A largely helical surface that mixes hydrocarbon with charge poses an awkward problem: a binder must cover the greasy patches without stranding polar groups away from water. Here that surface belongs to a bacterial PadR N-terminal domain-containing transcription regulator, and the binder is a nanobody. All structures and effects on binding are computed estimates, and none has been tested experimentally.

The target sequence: MRGFIQPRLLLLLAKKTSHGYELMEALRAIPGSENLSDPGMMYRTLRQLEEAEVLRSAWDTGGRGPARRVYELTKIGHEHLEVWVAEIRKTRTHLDKFLAEYESIAENRSVKRRKRG

The starting nanobody: QVQLVETGGGLVQPGGSLKLSCAASGSIFDKYRIGWYRQAPGKQRELVATMIRDKSYISEDSVKGRFTISRDNAKNTVYLQMNSLKPEDTAVYYCNAMNFFGVIEIYWGQGTQVTVSS

Structure prediction before any mutation:
Amino acid sequence: MRGFIQPRLLLLLAKKTSHGYELMEALRAIPGSENLSDPGMMYRTLRQLEEAEVLRSAWDTGGRGPARRVYELTKIGHEHLEVWVAEIRKTRTHLDKFLAEYESIAENRSVKRRKRG
Amino acid sequence: QVQLVETGGGLVQPGGSLKLSCAASGSIFDKYRIGWYRQAPGKQRELVATMIRDKSYISEDSVKGRFTISRDNAKNTVYLQMNSLKPEDTAVYYCNAMNFFGVIEIYWGQGTQVTVSS
Repeated sequence: MRGFIQPRLLLLLAKKTSHGYELMEALRAIPGSENLSDPGMMYRTLRQLEEAEVLRSAWDTGGRGPARRVYELTKIGHEHLEVWVAEIRKTRTHLDKFLAEYESIAENRSVKRRKRG
Repeated sequence: QVQLVETGGGLVQPGGSLKLSCAASGSIFDKYRIGWYRQAPGKQRELVATMIRDKSYISEDSVKGRFTISRDNAKNTVYLQMNSLKPEDTAVYYCNAMNFFGVIEIYWGQGTQVTVSS
């Protein structure tokens, strides 16, 4: 799951420009993804992605309260997301094949037990 | 680890052309973004161009229409063709690789000097 924080951040930013706290809340809301709620890892990942121009940030000073950093996905960032999506689709296909093979074995056991019984 | 070796820098007059090469140690394009950054004296390093799988990106600001990035998969090499060079293009040019997947790691070449001067 730790290697999955990057594609999740890219997806969230593809939906909308977001503050860091919004990204953290969205990560925490994912069922079974407690590892994605590490603020240190999230902000480190955001910094690395910005350094690579996958995203950019600016201070949002137009609201009440202290200035907050707003993150936006760049054109390069959208291309990175597409790379991740292609890889995720391949993985899903491989997982589906694995499960199909398992189900075939389970069916064979069921048939075998009936014939003996 | 990825090892990156740049070649092709040098001294050229304004209006001239250079072609930079970045050779990588192994088959790399499926797993890595590979591109070019440059750093002029006293300035921050900036992205010039990058290959994202089979797609290319060129910085729109100072190099649009003059620079082209390409690759040769058989040679595991990325090229930066630089045309209509200006004194403002004088910089050390660095090849850069970043893995797409897993924990982010970024690799740099040693750099090659490009000097555009009369």

Numbering runs sequentially along each chain, without an antibody scheme. Substitutions are always in the binder, and each variant is compared with the template, the best design so far.

We begin with p.Met98Leu in CDR3, where methionine rests against target Ala52 and His80. The predicted outcome is a loss of binding. Leucine keeps Ala52 but misses His80, and binder Arg33 loses its hydrogen bond to that histidine. The shorter, branched chain probably cannot span the same gap.

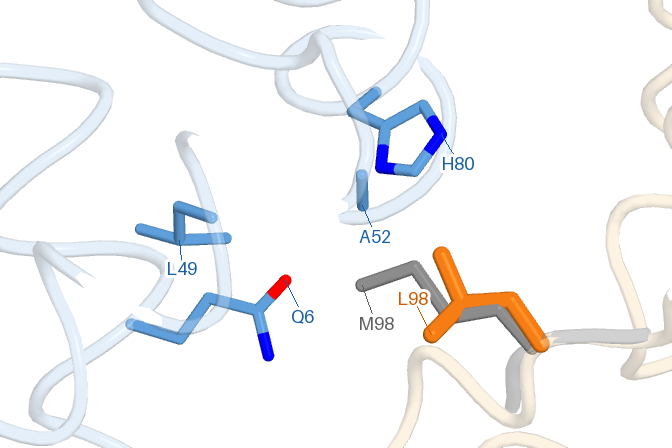
The p.Met98Leu substitution near target Ala52 and His80, with the old side chain gray, the new one orange and target residues blue. In every panel, a dashed line is a polar contact in that particular model; a bond that most other predictions lack is treated as absent in the text.

Next comes p.Phe100Ser + p.Gly102Tyr, also in CDR3. Phe100 lies against target His80 and Val83, its backbone hydrogen-bonding to Gln6 and Trp84, two residues that Gly102 only grazes. Predicted binding strength is far lower than for the template, and no reliable bound arrangement emerges. Removing a nonpolar ring or crowding the glycine position could each be responsible.

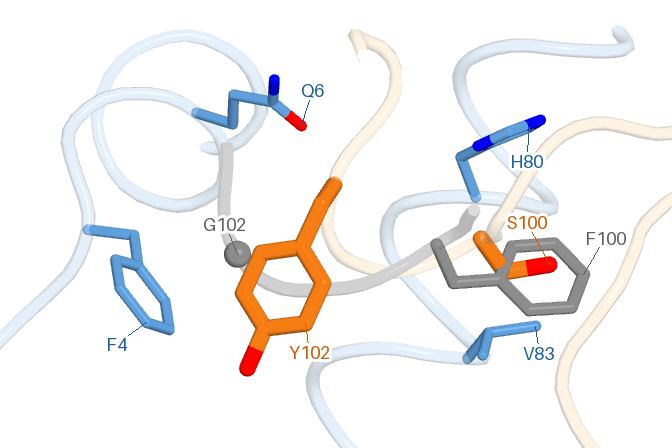
The p.Phe100Ser + p.Gly102Tyr pair with target Phe4, Gln6, His80 and Val83.

The p.Arg33Ser substitution changes a CDR1 residue that packs against target Ala52 and His80, hydrogen-bonding to the backbone of the first and also to the second. The binder's modelled hold is much weaker, with no dependable placement on the target. Serine presumably lacks the reach to make arginine's bonds.

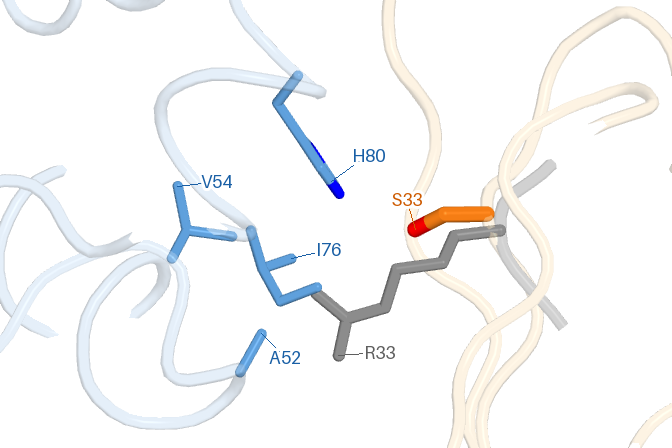
The p.Arg33Ser substitution with target Ala52, Val54, Ile76 and His80.

With p.Gly102Pro we return to the glycine that brushes target Gln6 and Trp84. The computed result is a loss of binding. Proline touches them just as lightly, but binder Phe100 trades Val83 and its bond to Trp84 for target Leu49, Ala52 and Val54. Proline's restricted backbone may reshape the loop.

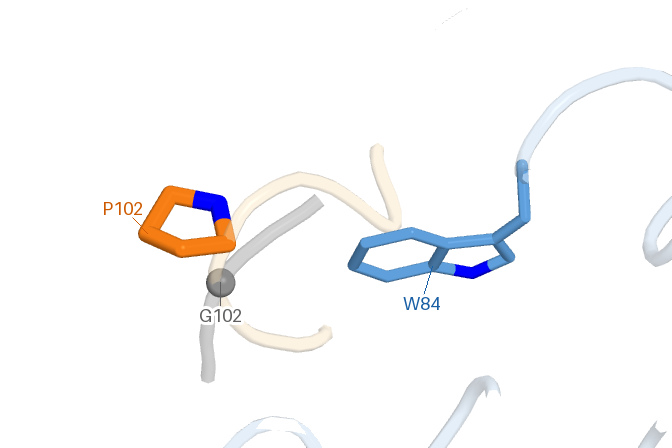
The p.Gly102Pro substitution beside target Trp84.

In CDR2, p.Ile52Met replaces a side chain nestled against target Ile76 and Glu79. Binding is predicted to fall far below the template's, and the model finds no convincing complex. Methionine is also hydrophobic, so isoleucine's compact, branched shape may be what counts.

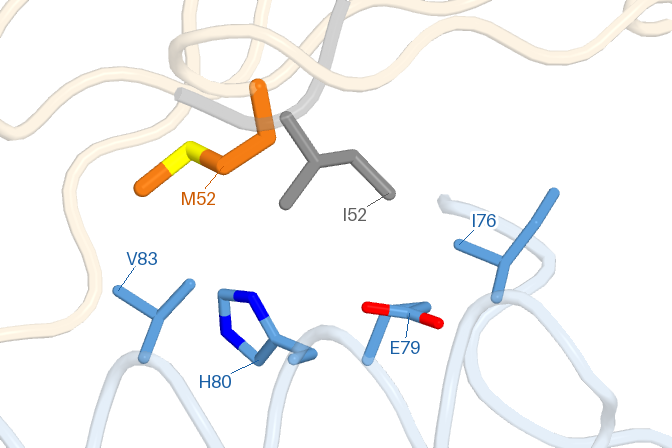
The p.Ile52Met substitution with target Ile76, Glu79, His80 and Val83.

The p.Met98Lys variant puts a charge where methionine meets target Ala52 and His80. Its predicted hold is weaker. Lysine keeps Ala52 and forms a salt bridge with target Glu53, but both it and binder Arg33 lose touch with His80. The new ion pair may not repay the cost of pulling a charge from water and disturbing the arginine.

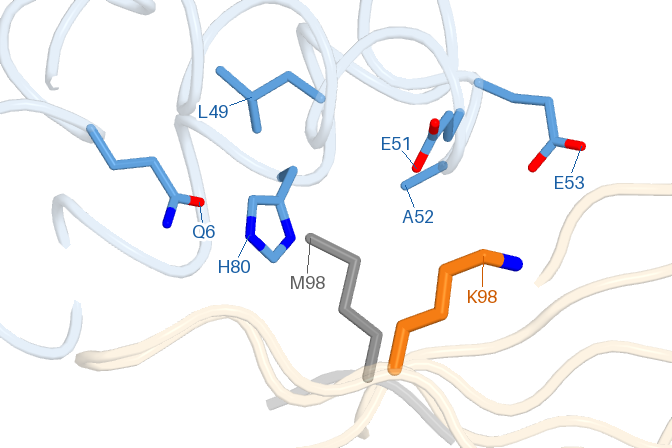
The p.Met98Lys substitution with target Ala52, Glu53 and His80.

Now p.Arg33Tyr places an aromatic ring at the position that bonds to target Ala52 and His80. The expected outcome is a large loss of binding, with no credible docked structure. Since neither serine nor tyrosine serves, the position probably needs arginine's flexible reach and charged hydrogen-bond donors, beyond mere bulk.

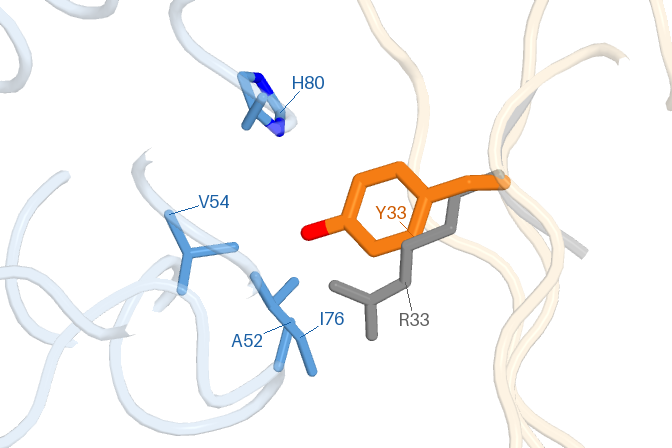
The p.Arg33Tyr substitution with target Ala52, Val54, Ile76 and His80.

Further along CDR3 is p.Ile104Thr. Isoleucine contacts target Gln6, Gln48 and Leu49, with a backbone hydrogen bond to Gln48. Computed binding strength is higher, and this variant becomes the template. Threonine retains just the packing with Gln48, but binder Arg33 gains a salt bridge to target Glu53 and contact with Ile76, while framework Tyr37 hydrogen-bonds to Glu53. The smaller residue may let the binder settle toward that glutamate.

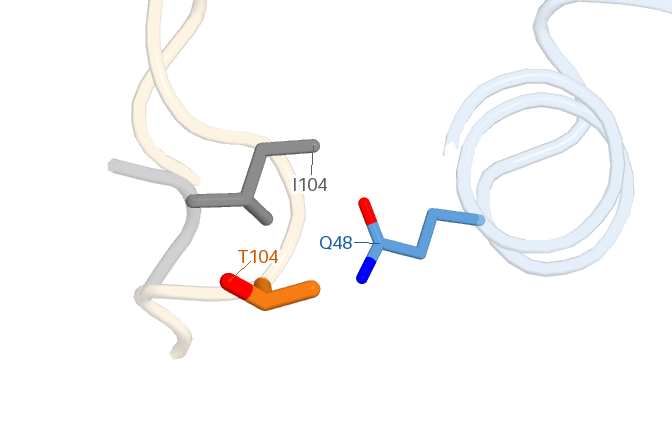
The p.Ile104Thr substitution at target Gln48, with the old binder laid onto the new pose.

The p.Ile52Asn substitution makes a polar residue of the isoleucine adjoining target Ile76 and Glu79. The modelled hold is much weaker, and no trustworthy binding mode appears. Taken with methionine, this suggests that the position needs both nonpolar character and the right shape.

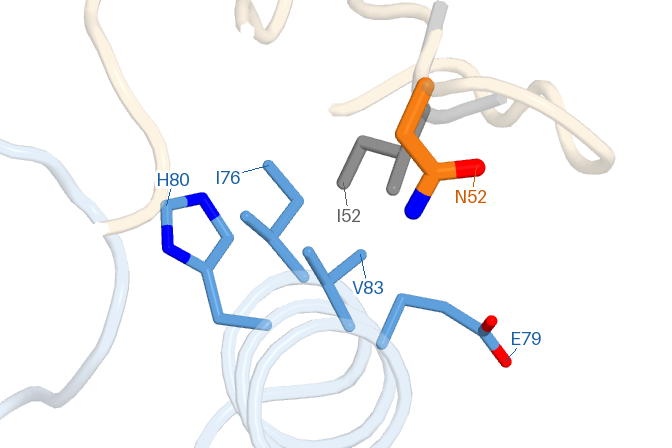
The p.Ile52Asn substitution with target Ile76, Glu79, His80 and Val83, the variant laid onto the earlier design's pose.

In p.Thr50Ile + p.Thr104Ile, two threonines change: Thr50 in CDR2, which touches target Ile76, and Thr104, which touches Gln48. The predicted outcome is a large loss of binding. Ile50 still meets Ile76, and Ile104 recovers Gln6 and Leu49, but binder Arg33 and Tyr37 both release target Glu53. Losing those bonds is a plausible cause, though the pair alone cannot show which substitution matters.

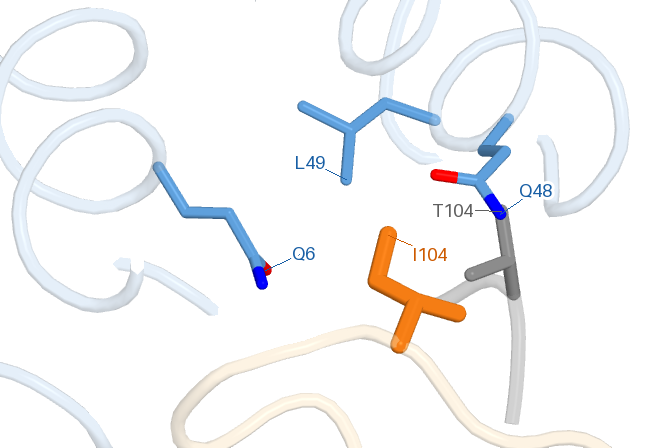
The p.Thr104Ile substitution with target Gln6, Gln48 and Leu49, the old binder laid onto the new pose.

Taken alone, p.Thr50Ile alters just the threonine against target Ile76. Modelled binding strength is again far below the template's. The binder shifts, Ile50 hardly reaches Ile76, and the same bonds to Glu53 disappear. This substitution is therefore sufficient for a large loss, perhaps because the extra bulk displaces nearby binder Arg33.

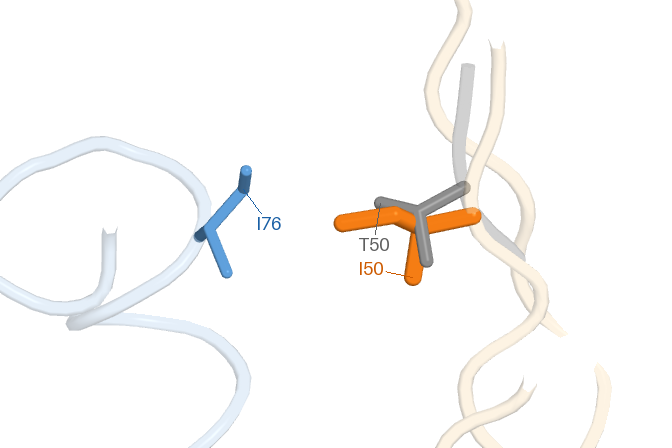
The p.Thr50Ile substitution beside target Ile76.

The p.Tyr57Ile + p.Phe100Tyr variant involves two loops. In CDR2, Tyr57 lies along target Lys75, Ile76 and Glu79 and hydrogen-bonds to the last, while Phe100 covers His80 and Val83. The predicted hold is stronger, and both substitutions enter the template. Ile57 keeps Lys75 and Ile76, Tyr100 keeps phenylalanine's partners, and binder Lys55 loses its salt bridge to Glu79. These contacts do not explain the gain, and neither substitution can be credited alone.

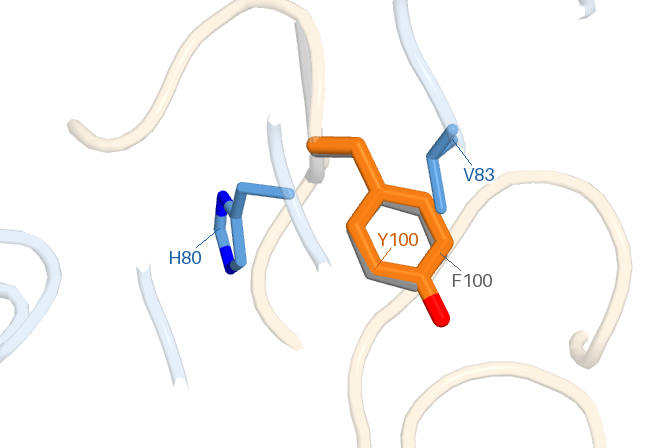
The p.Phe100Tyr substitution with target His80 and Val83.

Then p.Ile57Trp enlarges the side chain resting on target Lys75 and Ile76. The computed outcome is a loss of binding. Tryptophan makes no lasting contact with the target, although binder Lys55 regains its salt bridge. The double ring may be too broad to lie where tyrosine and isoleucine can.

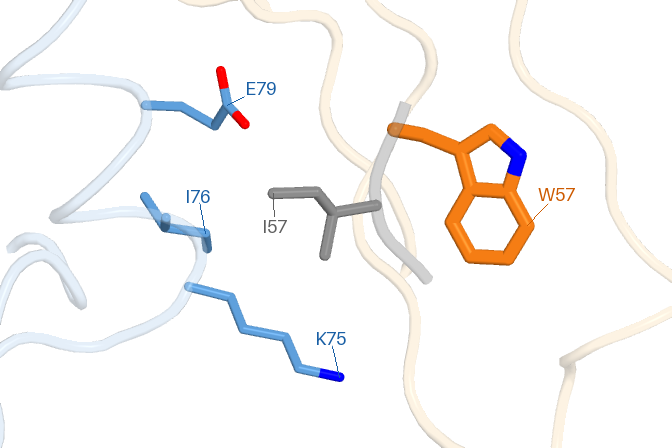
The p.Ile57Trp substitution with target Lys75, Ile76 and Glu79.

Back in CDR3, p.Phe101Leu replaces a ring that spreads across target Val83, Trp84 and Glu87. Predicted binding strength is lower than for the template. Leucine keeps Trp84 and Glu87 and adds a backbone hydrogen bond to Gln6, but gives up Val83. It probably covers this patch less fully than the flat ring does.

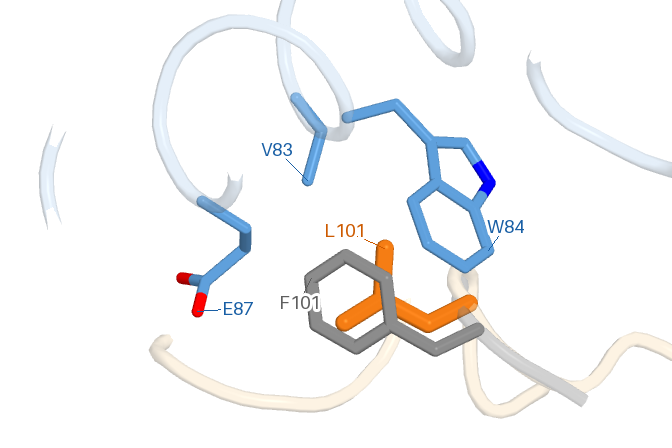
The p.Phe101Leu substitution with target Val83, Trp84 and Glu87.

In p.Thr50Glu + p.Tyr100Thr, the outgoing threonine now only skims target Ile76, and the tyrosine sits on His80 and Val83. The modelled hold is much weaker. The binder moves: Glu50 hydrogen-bonds to His80, Thr100 merely grazes Gln6 and Trp84, and binder Arg33 loses its bonds to target Ala52 and Glu53. The added charge, the lost nonpolar cover, or both could be responsible.

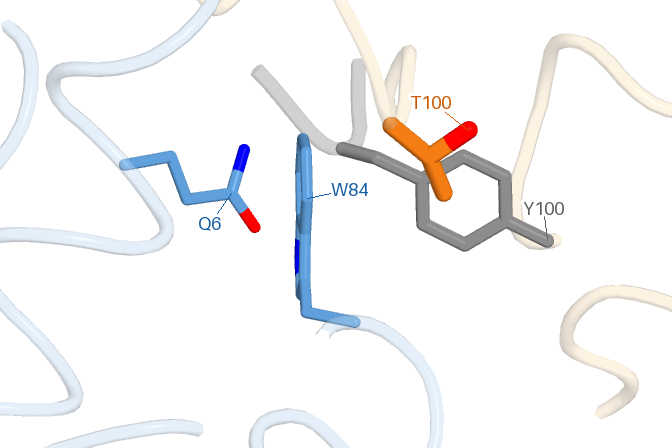
The p.Tyr100Thr substitution with target Gln6 and Trp84, the old binder laid onto the new pose.

The p.Tyr100Ile substitution sets an aliphatic chain where the ring meets target His80 and Val83. The predicted outcome is a gain in binding, and the template takes on Ile100. Both contacts survive, binder Arg53 gains a salt bridge to target Glu87, and the backbone of binder Phe101 bonds to Gln6. An aromatic ring seems unnecessary here, and a compact hydrophobe may let neighboring residues approach more closely.

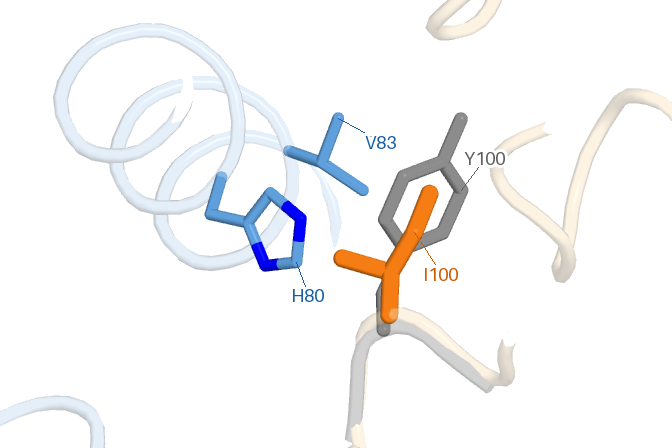
The p.Tyr100Ile substitution with target His80 and Val83.

Next door, p.Phe101Trp expands the ring on target Val83, Trp84 and Glu87, at a position whose backbone bonds to Gln6. Computed binding strength is far lower than for the template. Tryptophan preserves all of these interactions, so the contacts offer no explanation; a strained fit is one possibility.

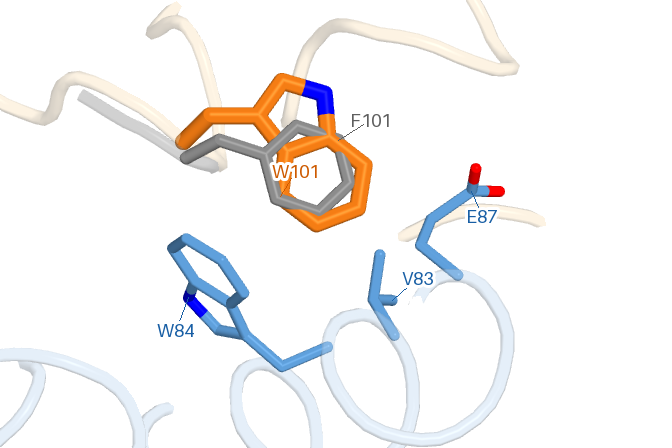
The p.Phe101Trp substitution with target Val83, Trp84 and Glu87.

The p.Ser59Met substitution lengthens a CDR2 residue that scarcely reaches target Ile76. The predicted hold is essentially unchanged, and the template keeps serine. Methionine does pack against Ile76, as does binder Thr50, but extra contact with an already covered residue may add little.

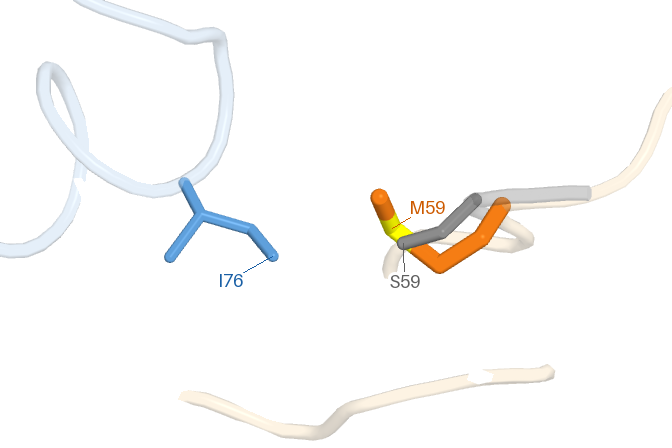
The p.Ser59Met substitution beside target Ile76.

The best design overall is thus p.Tyr57Ile + p.Phe100Ile + p.Ile104Thr relative to the start. It is predicted to bind far better than the starting nanobody, and its interface is modelled with confidence.

Its sequence: QVQLVETGGGLVQPGGSLKLSCAASGSIFDKYRIGWYRQAPGKQRELVATMIRDKSIISEDSVKGRFTISRDNAKNTVYLQMNSLKPEDTAVYYCNAMNIFGVTEIYWGQGTQVTVSS

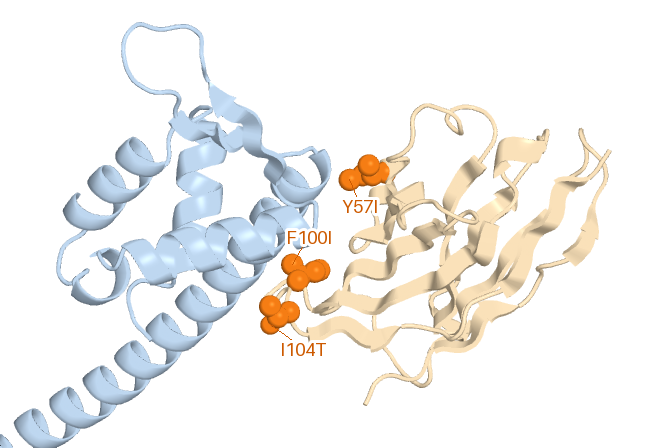
The whole final complex, with the target pale blue, the binder pale orange and side chains that differ from the start shown as orange spheres.

For this target, the predictions favor a polar anchor surrounded by closely sized nonpolar side chains. The anchor is binder Arg33, which bonds to the target's Ala52 backbone, Glu53 and His80, with binder Tyr37 and Leu47 also engaging Glu53. A small threonine at binder position 104, against target Gln48, appears to support this arrangement, as does keeping Thr50.

Along the target helix from Lys75 to Glu87, the models prefer isoleucine at three binder positions: 52 against Ile76 and Glu79, 57 against Lys75 and Ile76, and 100 against His80 and Val83. Binder Phe101 suits target Val83, Trp84 and Glu87, with binder Arg53 pairing with that glutamate. Binder Met98 and Val103 cover target Ala52, and Gly102 is best left flexible.

The predictions argue against replacing binder Arg33 or Ile52, enlarging Thr50, putting leucine or lysine at 98, or using tryptophan at 57 or 101. Small polar residues at 100 also look risky, although they appear only alongside other substitutions. An added contact is no guarantee of better predicted binding, so check what each substitution does to its neighbors.